Q: The target is a YlxR domain-containing protein from Bacillota, with this sequence: MKRKKIPMRMCIGCREMKPKNELIRIVKTPDNNVEIDPTGKKSGRGAYVCKNDKCIEASMKENQLSKALDINVTKEIVSKIKEELSNL

The starting minibinder has this sequence: NNMDKLIKKLKGIADRFEKLLEIYENLPDSKELDIIYDLIENKLEEAQYYVLVYKIKSKKGEDTKKTFKKAEKHFKKAKKLVNELEKKLQ

A: All the structures and binding effects discussed here come from computation, not measurement.

Q: In the first round, the binder's Leu27 goes to Tyr and Tyr50 to His. How does the variant compare with the starting design?

A: It is predicted to bind worse. Leu27, in a loop, only grazes the target's Lys5, while Tyr50, on helix 2, hydrogen bonds to the target's Asp70. The shorter histidine might not reach that partner, but the variant has no reliable bound structure to show which mutation matters.

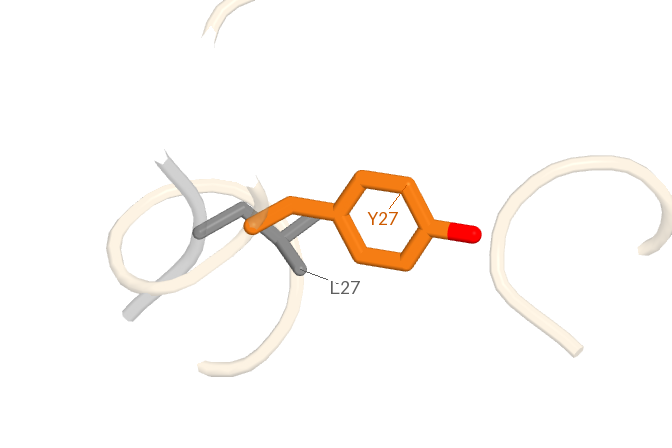
Leu27 to Tyr, with the old side chain gray and the new one orange; target residues, blue in close-ups, are too distant to appear here. Only one of the repeated predictions is pictured each time, with dashes for its possible hydrogen bonds; the text counts only contacts that most of the models share.

Q: How do Glu25 to Tyr and Val53 to Leu change affinity?

A: They probably lower it, according to the prediction. Glu25, on helix 1, lies against the target's Lys4, and Val53, on helix 2, against its Pro30. Both replacements are bulkier, and tyrosine removes a negative charge beside a basic stretch of the target. Either could hurt, though the new contacts are uncertain.

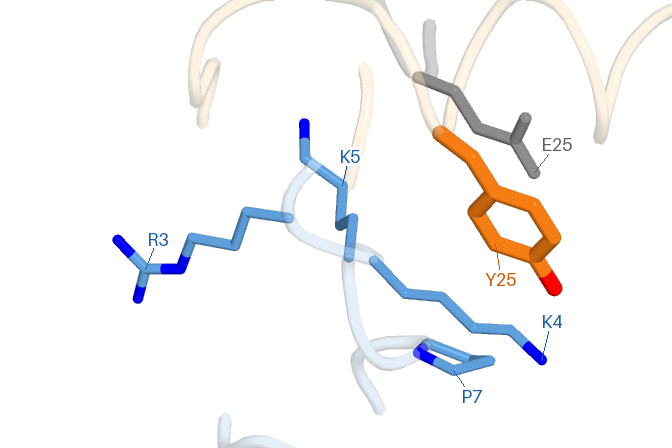
Glu25 to Tyr, with the target's Arg3, Lys4, Lys5 and Pro7.

Q: With Asp29 to Pro and Leu52 to Phe, is the binder stronger or weaker?

A: Weaker, as modelled. Asp29, in the loop, forms a salt bridge with the target's Lys5, which proline cannot make. Leu52, on helix 2, rests against the target's Pro30, where a larger ring may fit poorly. The two effects cannot be separated.

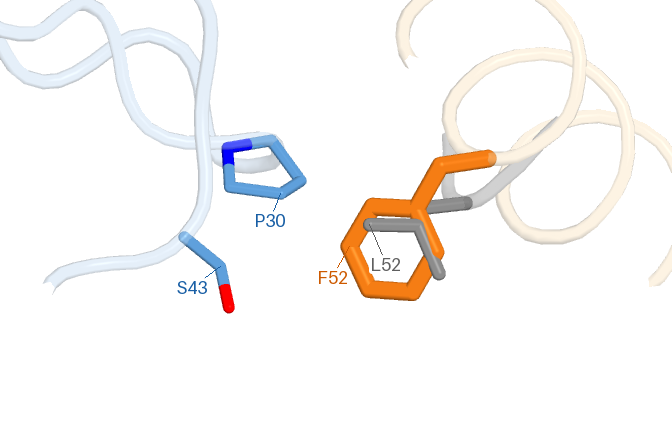
Leu52 to Phe, with the target's Pro30 and Ser43.

Q: Is binding gained or reduced with Ile35 to Met and Asp38 to Thr, both on helix 2?

A: Predicted binding is reduced. Ile35 just brushes the target's Met17, while Asp38 sits against both Met17 and Arg9. Threonine gives up a negative charge near that arginine, a plausible cost, although the variant cannot be placed with confidence.

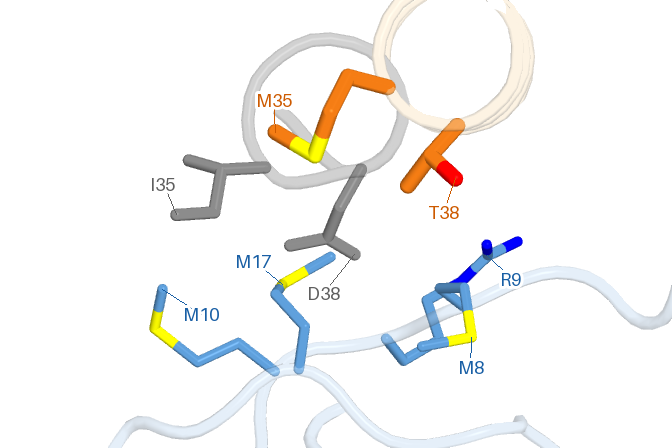
Asp38 to Thr and Ile35 to Met, with the target's Arg9 and Met17.

Q: What is Tyr49 to Gln likely to do by itself?

A: It is expected to diminish binding. Tyr49, on helix 2, lies across the target's Lys28, Pro30, Gly44 and Arg45 and hydrogen bonds to its Asn32. Glutamine can also form hydrogen bonds, but presumably cannot cover that patch as a broad aromatic ring does.

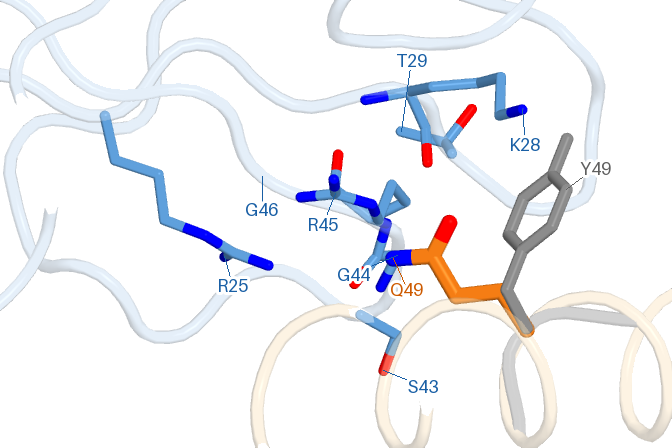
Tyr49 to Gln, with target residues including Lys28, Gly44 and Arg45.

Q: Following Asp34 to Leu, how does the binder compare with the start?

A: It binds worse in the prediction. Asp34, early in helix 2, touches the target's Met8. Leucine might seem a natural partner for methionine, yet no dependable binding arrangement emerges, and the original contact does not explain why.

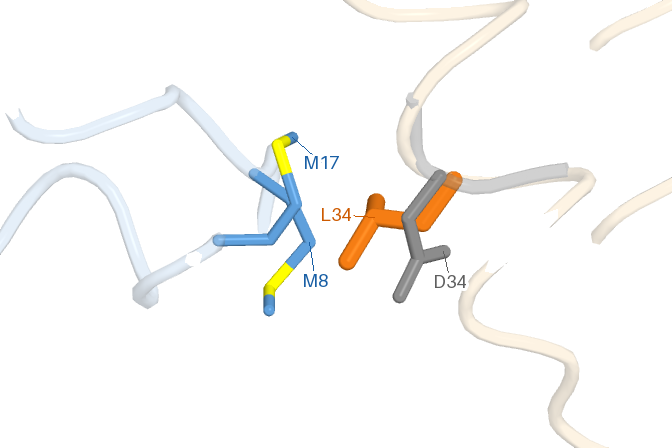
Asp34 to Leu, with the target's Met8 and Met17.

Q: How does Ile35 to Gly change affinity?

A: It lowers the computed affinity. Ile35 makes only glancing contact with the target's Met17, so there is little direct interaction to lose. Glycine removes the side chain and makes the backbone more flexible, so the cost may lie in a less stable helix 2.

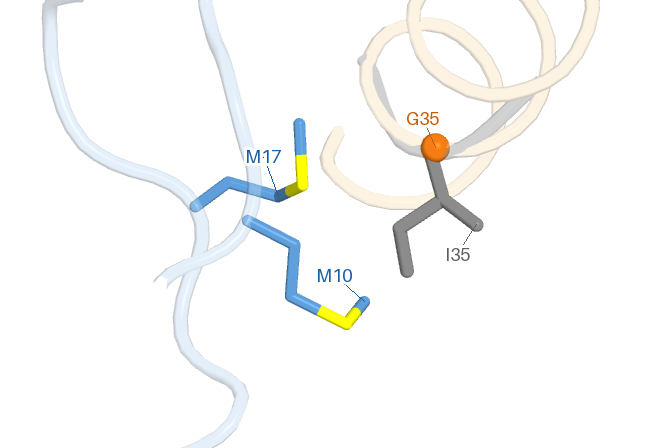
Ile35 to Gly, with the target's Met10 and Met17.

Q: Do Asp34 to Ile and Asn42 to Gln make a stronger binder or a weaker one?

A: A weaker one is predicted. Asp34 meets the target's Met8, while Asn42, further along helix 2, scarcely reaches its Arg45. The result echoes leucine at position 34, suggesting that a hydrophobic replacement is unhelpful there, though Gln42 may contribute.

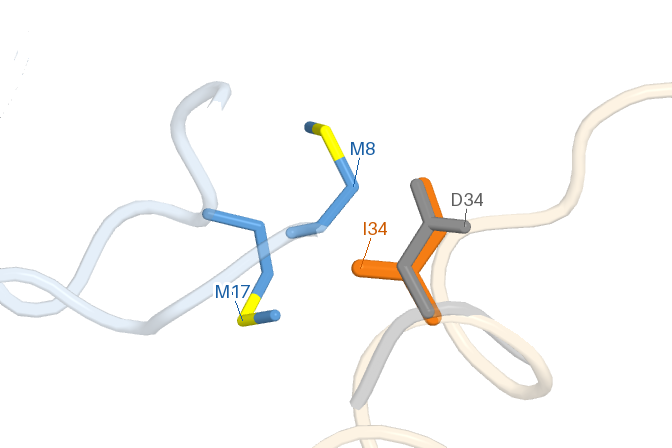
Asp34 to Ile, with the target's Met8 and Met17.

Q: Is binding gained or reduced with Glu45 to Ile and Glu46 to Asp?

A: Reduced, as computed. Both helix 2 glutamates form salt bridges with the target's Arg45. Glu45 also pairs with the target's Arg25 and hydrogen bonds to the backbone of its Gly46. Isoleucine can make none of these polar interactions, so it is the likelier cause, but this round does not isolate it.

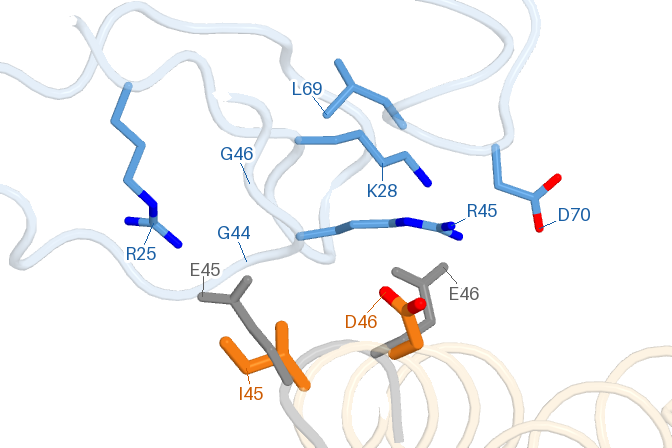
Glu45 to Ile and Glu46 to Asp, with the target's Arg25, Arg45 and Gly46.

Q: What is Val53 to Ser likely to do to binding?

A: The prediction is that it diminishes it. Val53 joins the binder's Tyr49, Leu52 and Ile56 around the target's Pro30. A small polar serine probably offers too little hydrophobic surface to the proline ring.

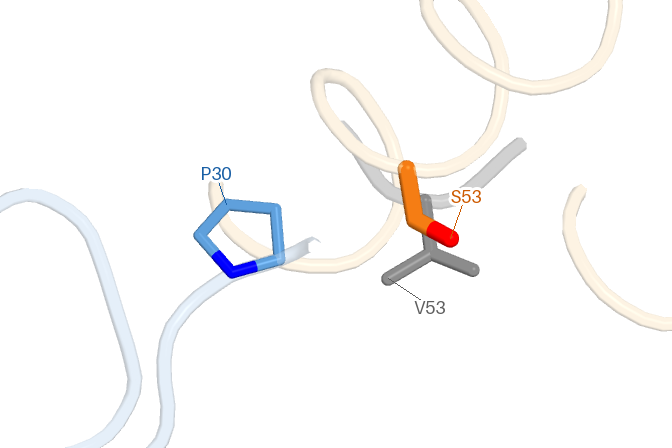
Val53 to Ser, with the target's Pro30.

Q: After Asp38 to Gln and Val53 to Ile, how does the binder compare?

A: It is modelled to bind worse than the start. Glutamine removes the charge beside the target's Arg9, and isoleucine adds bulk where valine already meets its Pro30. Either could be responsible, and there is no trustworthy structure to decide between them.

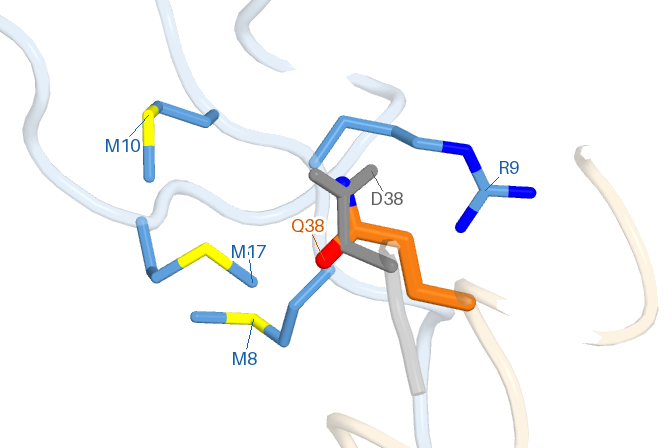
Asp38 to Gln, with the target's Met8, Arg9, Met10 and Met17.

Q: How do Ile35 to Phe and Asn42 to Asp change affinity?

A: They are expected to lower it, so the start remains the best design so far. Ile35 and Asn42 only skim the target's Met17 and Arg45, respectively. A ring near methionine and an acid near arginine both sound reasonable, and these light contacts leave the loss unexplained.

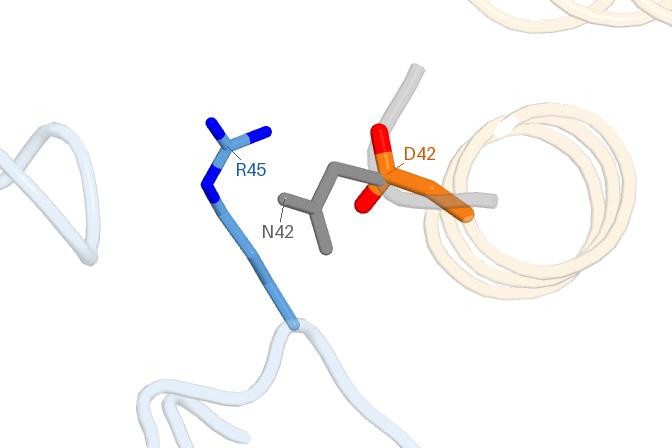
Asn42 to Asp, with the target's Arg45.

Q: Which better describes the variant with Glu25 to Asp and Tyr37 to Ile, stronger or weaker?

A: Far stronger in the prediction, and it becomes the best design so far. Where Glu25 simply lies against the target's Lys4, Asp25 nestles along Arg3, Lys4 and Lys5, forming a salt bridge with Arg3 and a hydrogen bond to the Lys4 backbone. The binder's Leu21 and Glu22 also gain contact with the target's Arg3 and Met1, respectively.

The shorter acid seems to hold its charge where this basic N-terminal stretch can use it. Position 37, on helix 2, has no lasting target contact before or after, but an indirect contribution is possible. Both mutations carry forward.

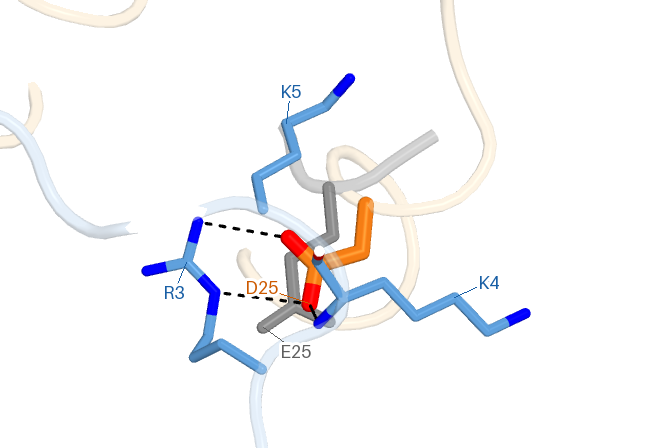
Glu25 to Asp, with the target's Arg3, Lys4 and Lys5.

Q: On that design, is binding gained or reduced with Asp38 to Leu and Glu41 to Ser?

A: Predicted binding is greatly reduced, so neither is kept. Both acids lie against the target's Arg9, and Glu41 forms a salt bridge with it. Replacing them together probably leaves that arginine without a charged partner on helix 2.

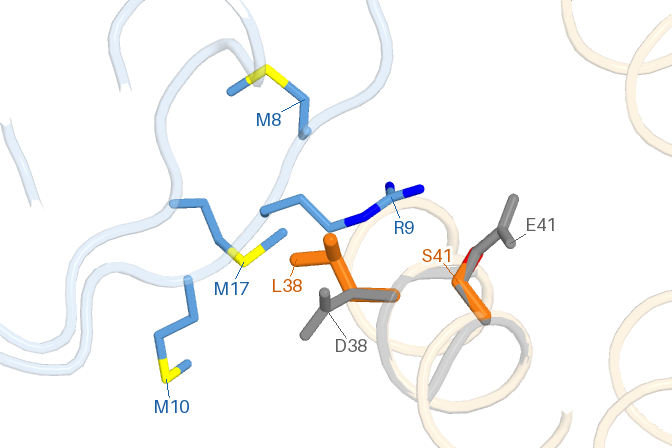
Asp38 to Leu and Glu41 to Ser, with the target's Arg9 and Met17.

Q: What is Glu22 to Trp likely to do?

A: It is predicted to diminish binding, and it is dropped. Glu22, on helix 1, rests against the target's Met1, whereas tryptophan, for all its size, only grazes Met1 and Lys2. The binder's Asp25 gains a hydrogen bond to the target's Lys5 backbone, but that apparently does not offset the lost packing or charge.

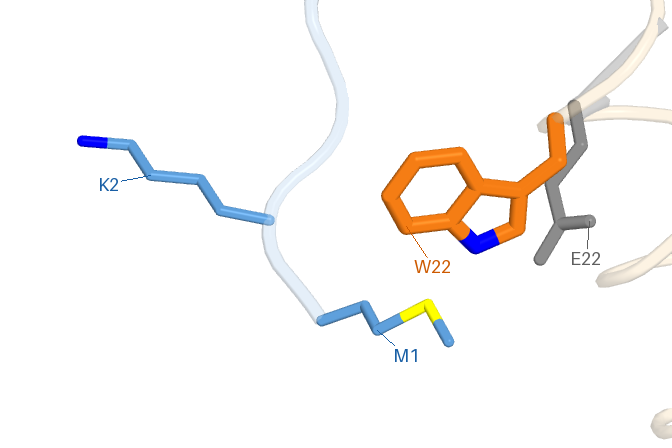
Glu22 to Trp, with the target's Met1 and Lys2.

Q: Following Glu46 to Ala, how does the binder compare with the best design so far?

A: It binds better, as computed, and Ala46 carries forward. Alanine gives up the salt bridge to the target's Arg45 but still touches that residue. Meanwhile, the binder's Tyr49 gains a hydrogen bond to the target's Thr29 backbone, and Tyr50 gains one to the target's Arg45 and recovers its bond to Asp70. A small, helix-favoring side chain may let these tyrosines settle more closely.

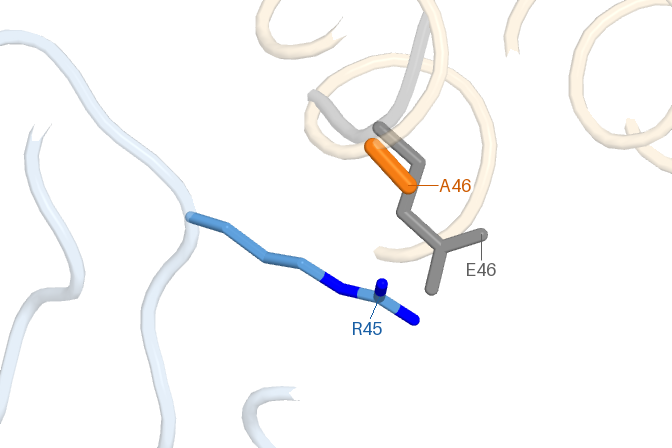
Glu46 to Ala, with the target's Arg45.

Q: How do Leu27 to Asp and Tyr49 to Val change affinity from there?

A: They lower predicted affinity sharply, and neither stays. In the best design so far, Leu27 hydrogen bonds through its backbone to the target's Lys5, which aspartate could do in principle. Tyr49 spans the target's Lys28, Thr29, Pro30, Gly44 and Arg45, and valine lacks both its reach and its hydroxyl. Losing the ring is the likelier cause, given the earlier glutamine result.

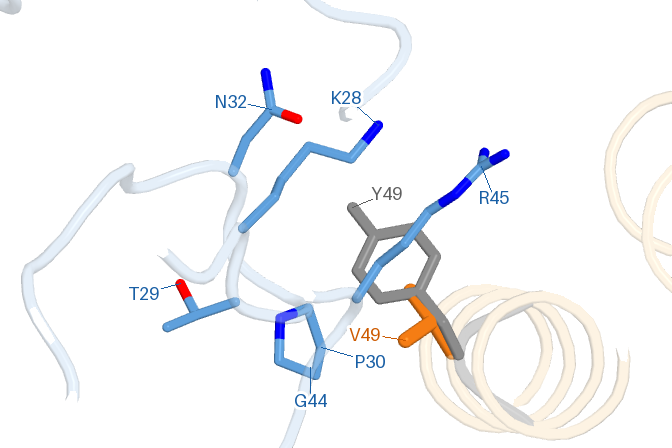
Tyr49 to Val, with target residues including Lys28, Thr29, Pro30 and Arg45.

Q: With Glu41 to Asp and Glu45 to Tyr, is the binder stronger or weaker?

A: Much weaker, as modelled, so both glutamates stay. Aspartate keeps the charge at position 41 but may fall short of the target's Arg9. Tyrosine cannot replace the salt bridge from Glu45 to the target's Arg25, and may disrupt the hydrogen bond to its Gly46 backbone. The share of each is unknown.

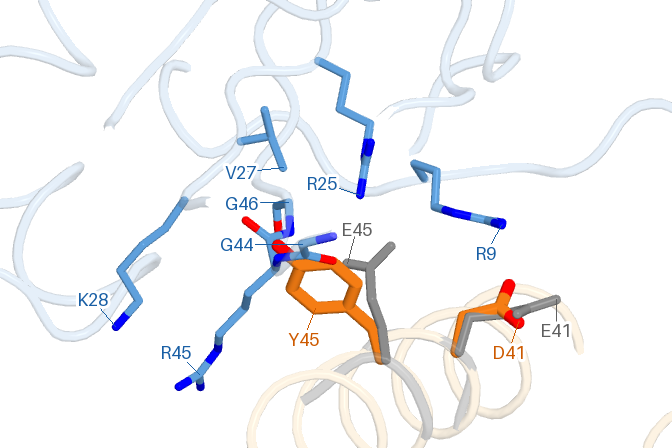
Glu45 to Tyr and Glu41 to Asp, with the target's Arg9, Arg25, Arg45 and Gly46.

Q: Is binding gained or reduced with Tyr24 to Asp and Leu52 to Asp?

A: A gain is predicted, and both are kept. Tyr24, on helix 1, leans on the target's Lys5, whereas Asp24 forms salt bridges with Arg3 and Lys5 and a backbone hydrogen bond to Lys5. The binder's Asp25 and Pro28 also gain hydrogen bonds with that lysine. Asp52 touches the target's Pro30 just as leucine does. The new charge pairing suggests that position 24 drives the gain, but neither mutation is assessed alone.

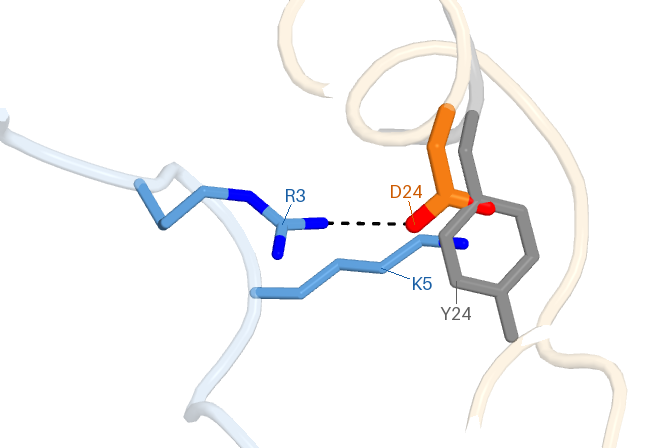
Tyr24 to Asp, with the target's Arg3 and Lys5.

Q: Which design is best overall?

A: The one combining Tyr24 to Asp, Glu25 to Asp, Tyr37 to Ile, Glu46 to Ala and Leu52 to Asp. It is predicted to bind far better than the start, with a confidently modelled interface.

Its sequence is: NNMDKLIKKLKGIADRFEKLLEIDDNLPDSKELDIIIDLIENKLEAAQYYVDVYKIKSKKGEDTKKTFKKAEKHFKKAKKLVNELEKKLQ

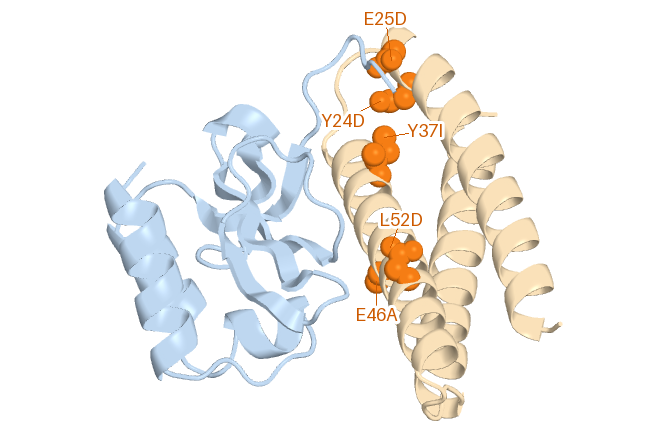
The whole final complex, with the target pale blue, the binder pale orange and the side chains that differ from the start as orange spheres.

Q: What does this target want from a binder?

A: The predictions favor well-placed acids facing its basic residues. Short aspartates at binder positions 24 and 25, backed by Asp29 and the loop backbone, hold the target's Arg3 to Lys5. On helix 2, Asp38 and Glu41 meet the target's Arg9, while Glu45 engages its Arg25 and Gly46 backbone. An acid is not best everywhere, though: at position 46, alanine is preferred even at the cost of a salt bridge.

Around the target's Pro30, they favor the broad ring of Tyr49 and a compact hydrophobic Val53, with Ile56 alongside and aspartate tolerated at position 52. The target's Asp70 takes a hydrogen bond from the binder's Tyr50 and a salt bridge from Lys70 on helix 3.

Single mutations argue against leucine at binder position 34, glycine at 35, tryptophan at 22, glutamine at 49 and serine at 53. Paired mutations suggest, less directly, avoiding neutral residues at 38, 41 and 45 and extra bulk at 53.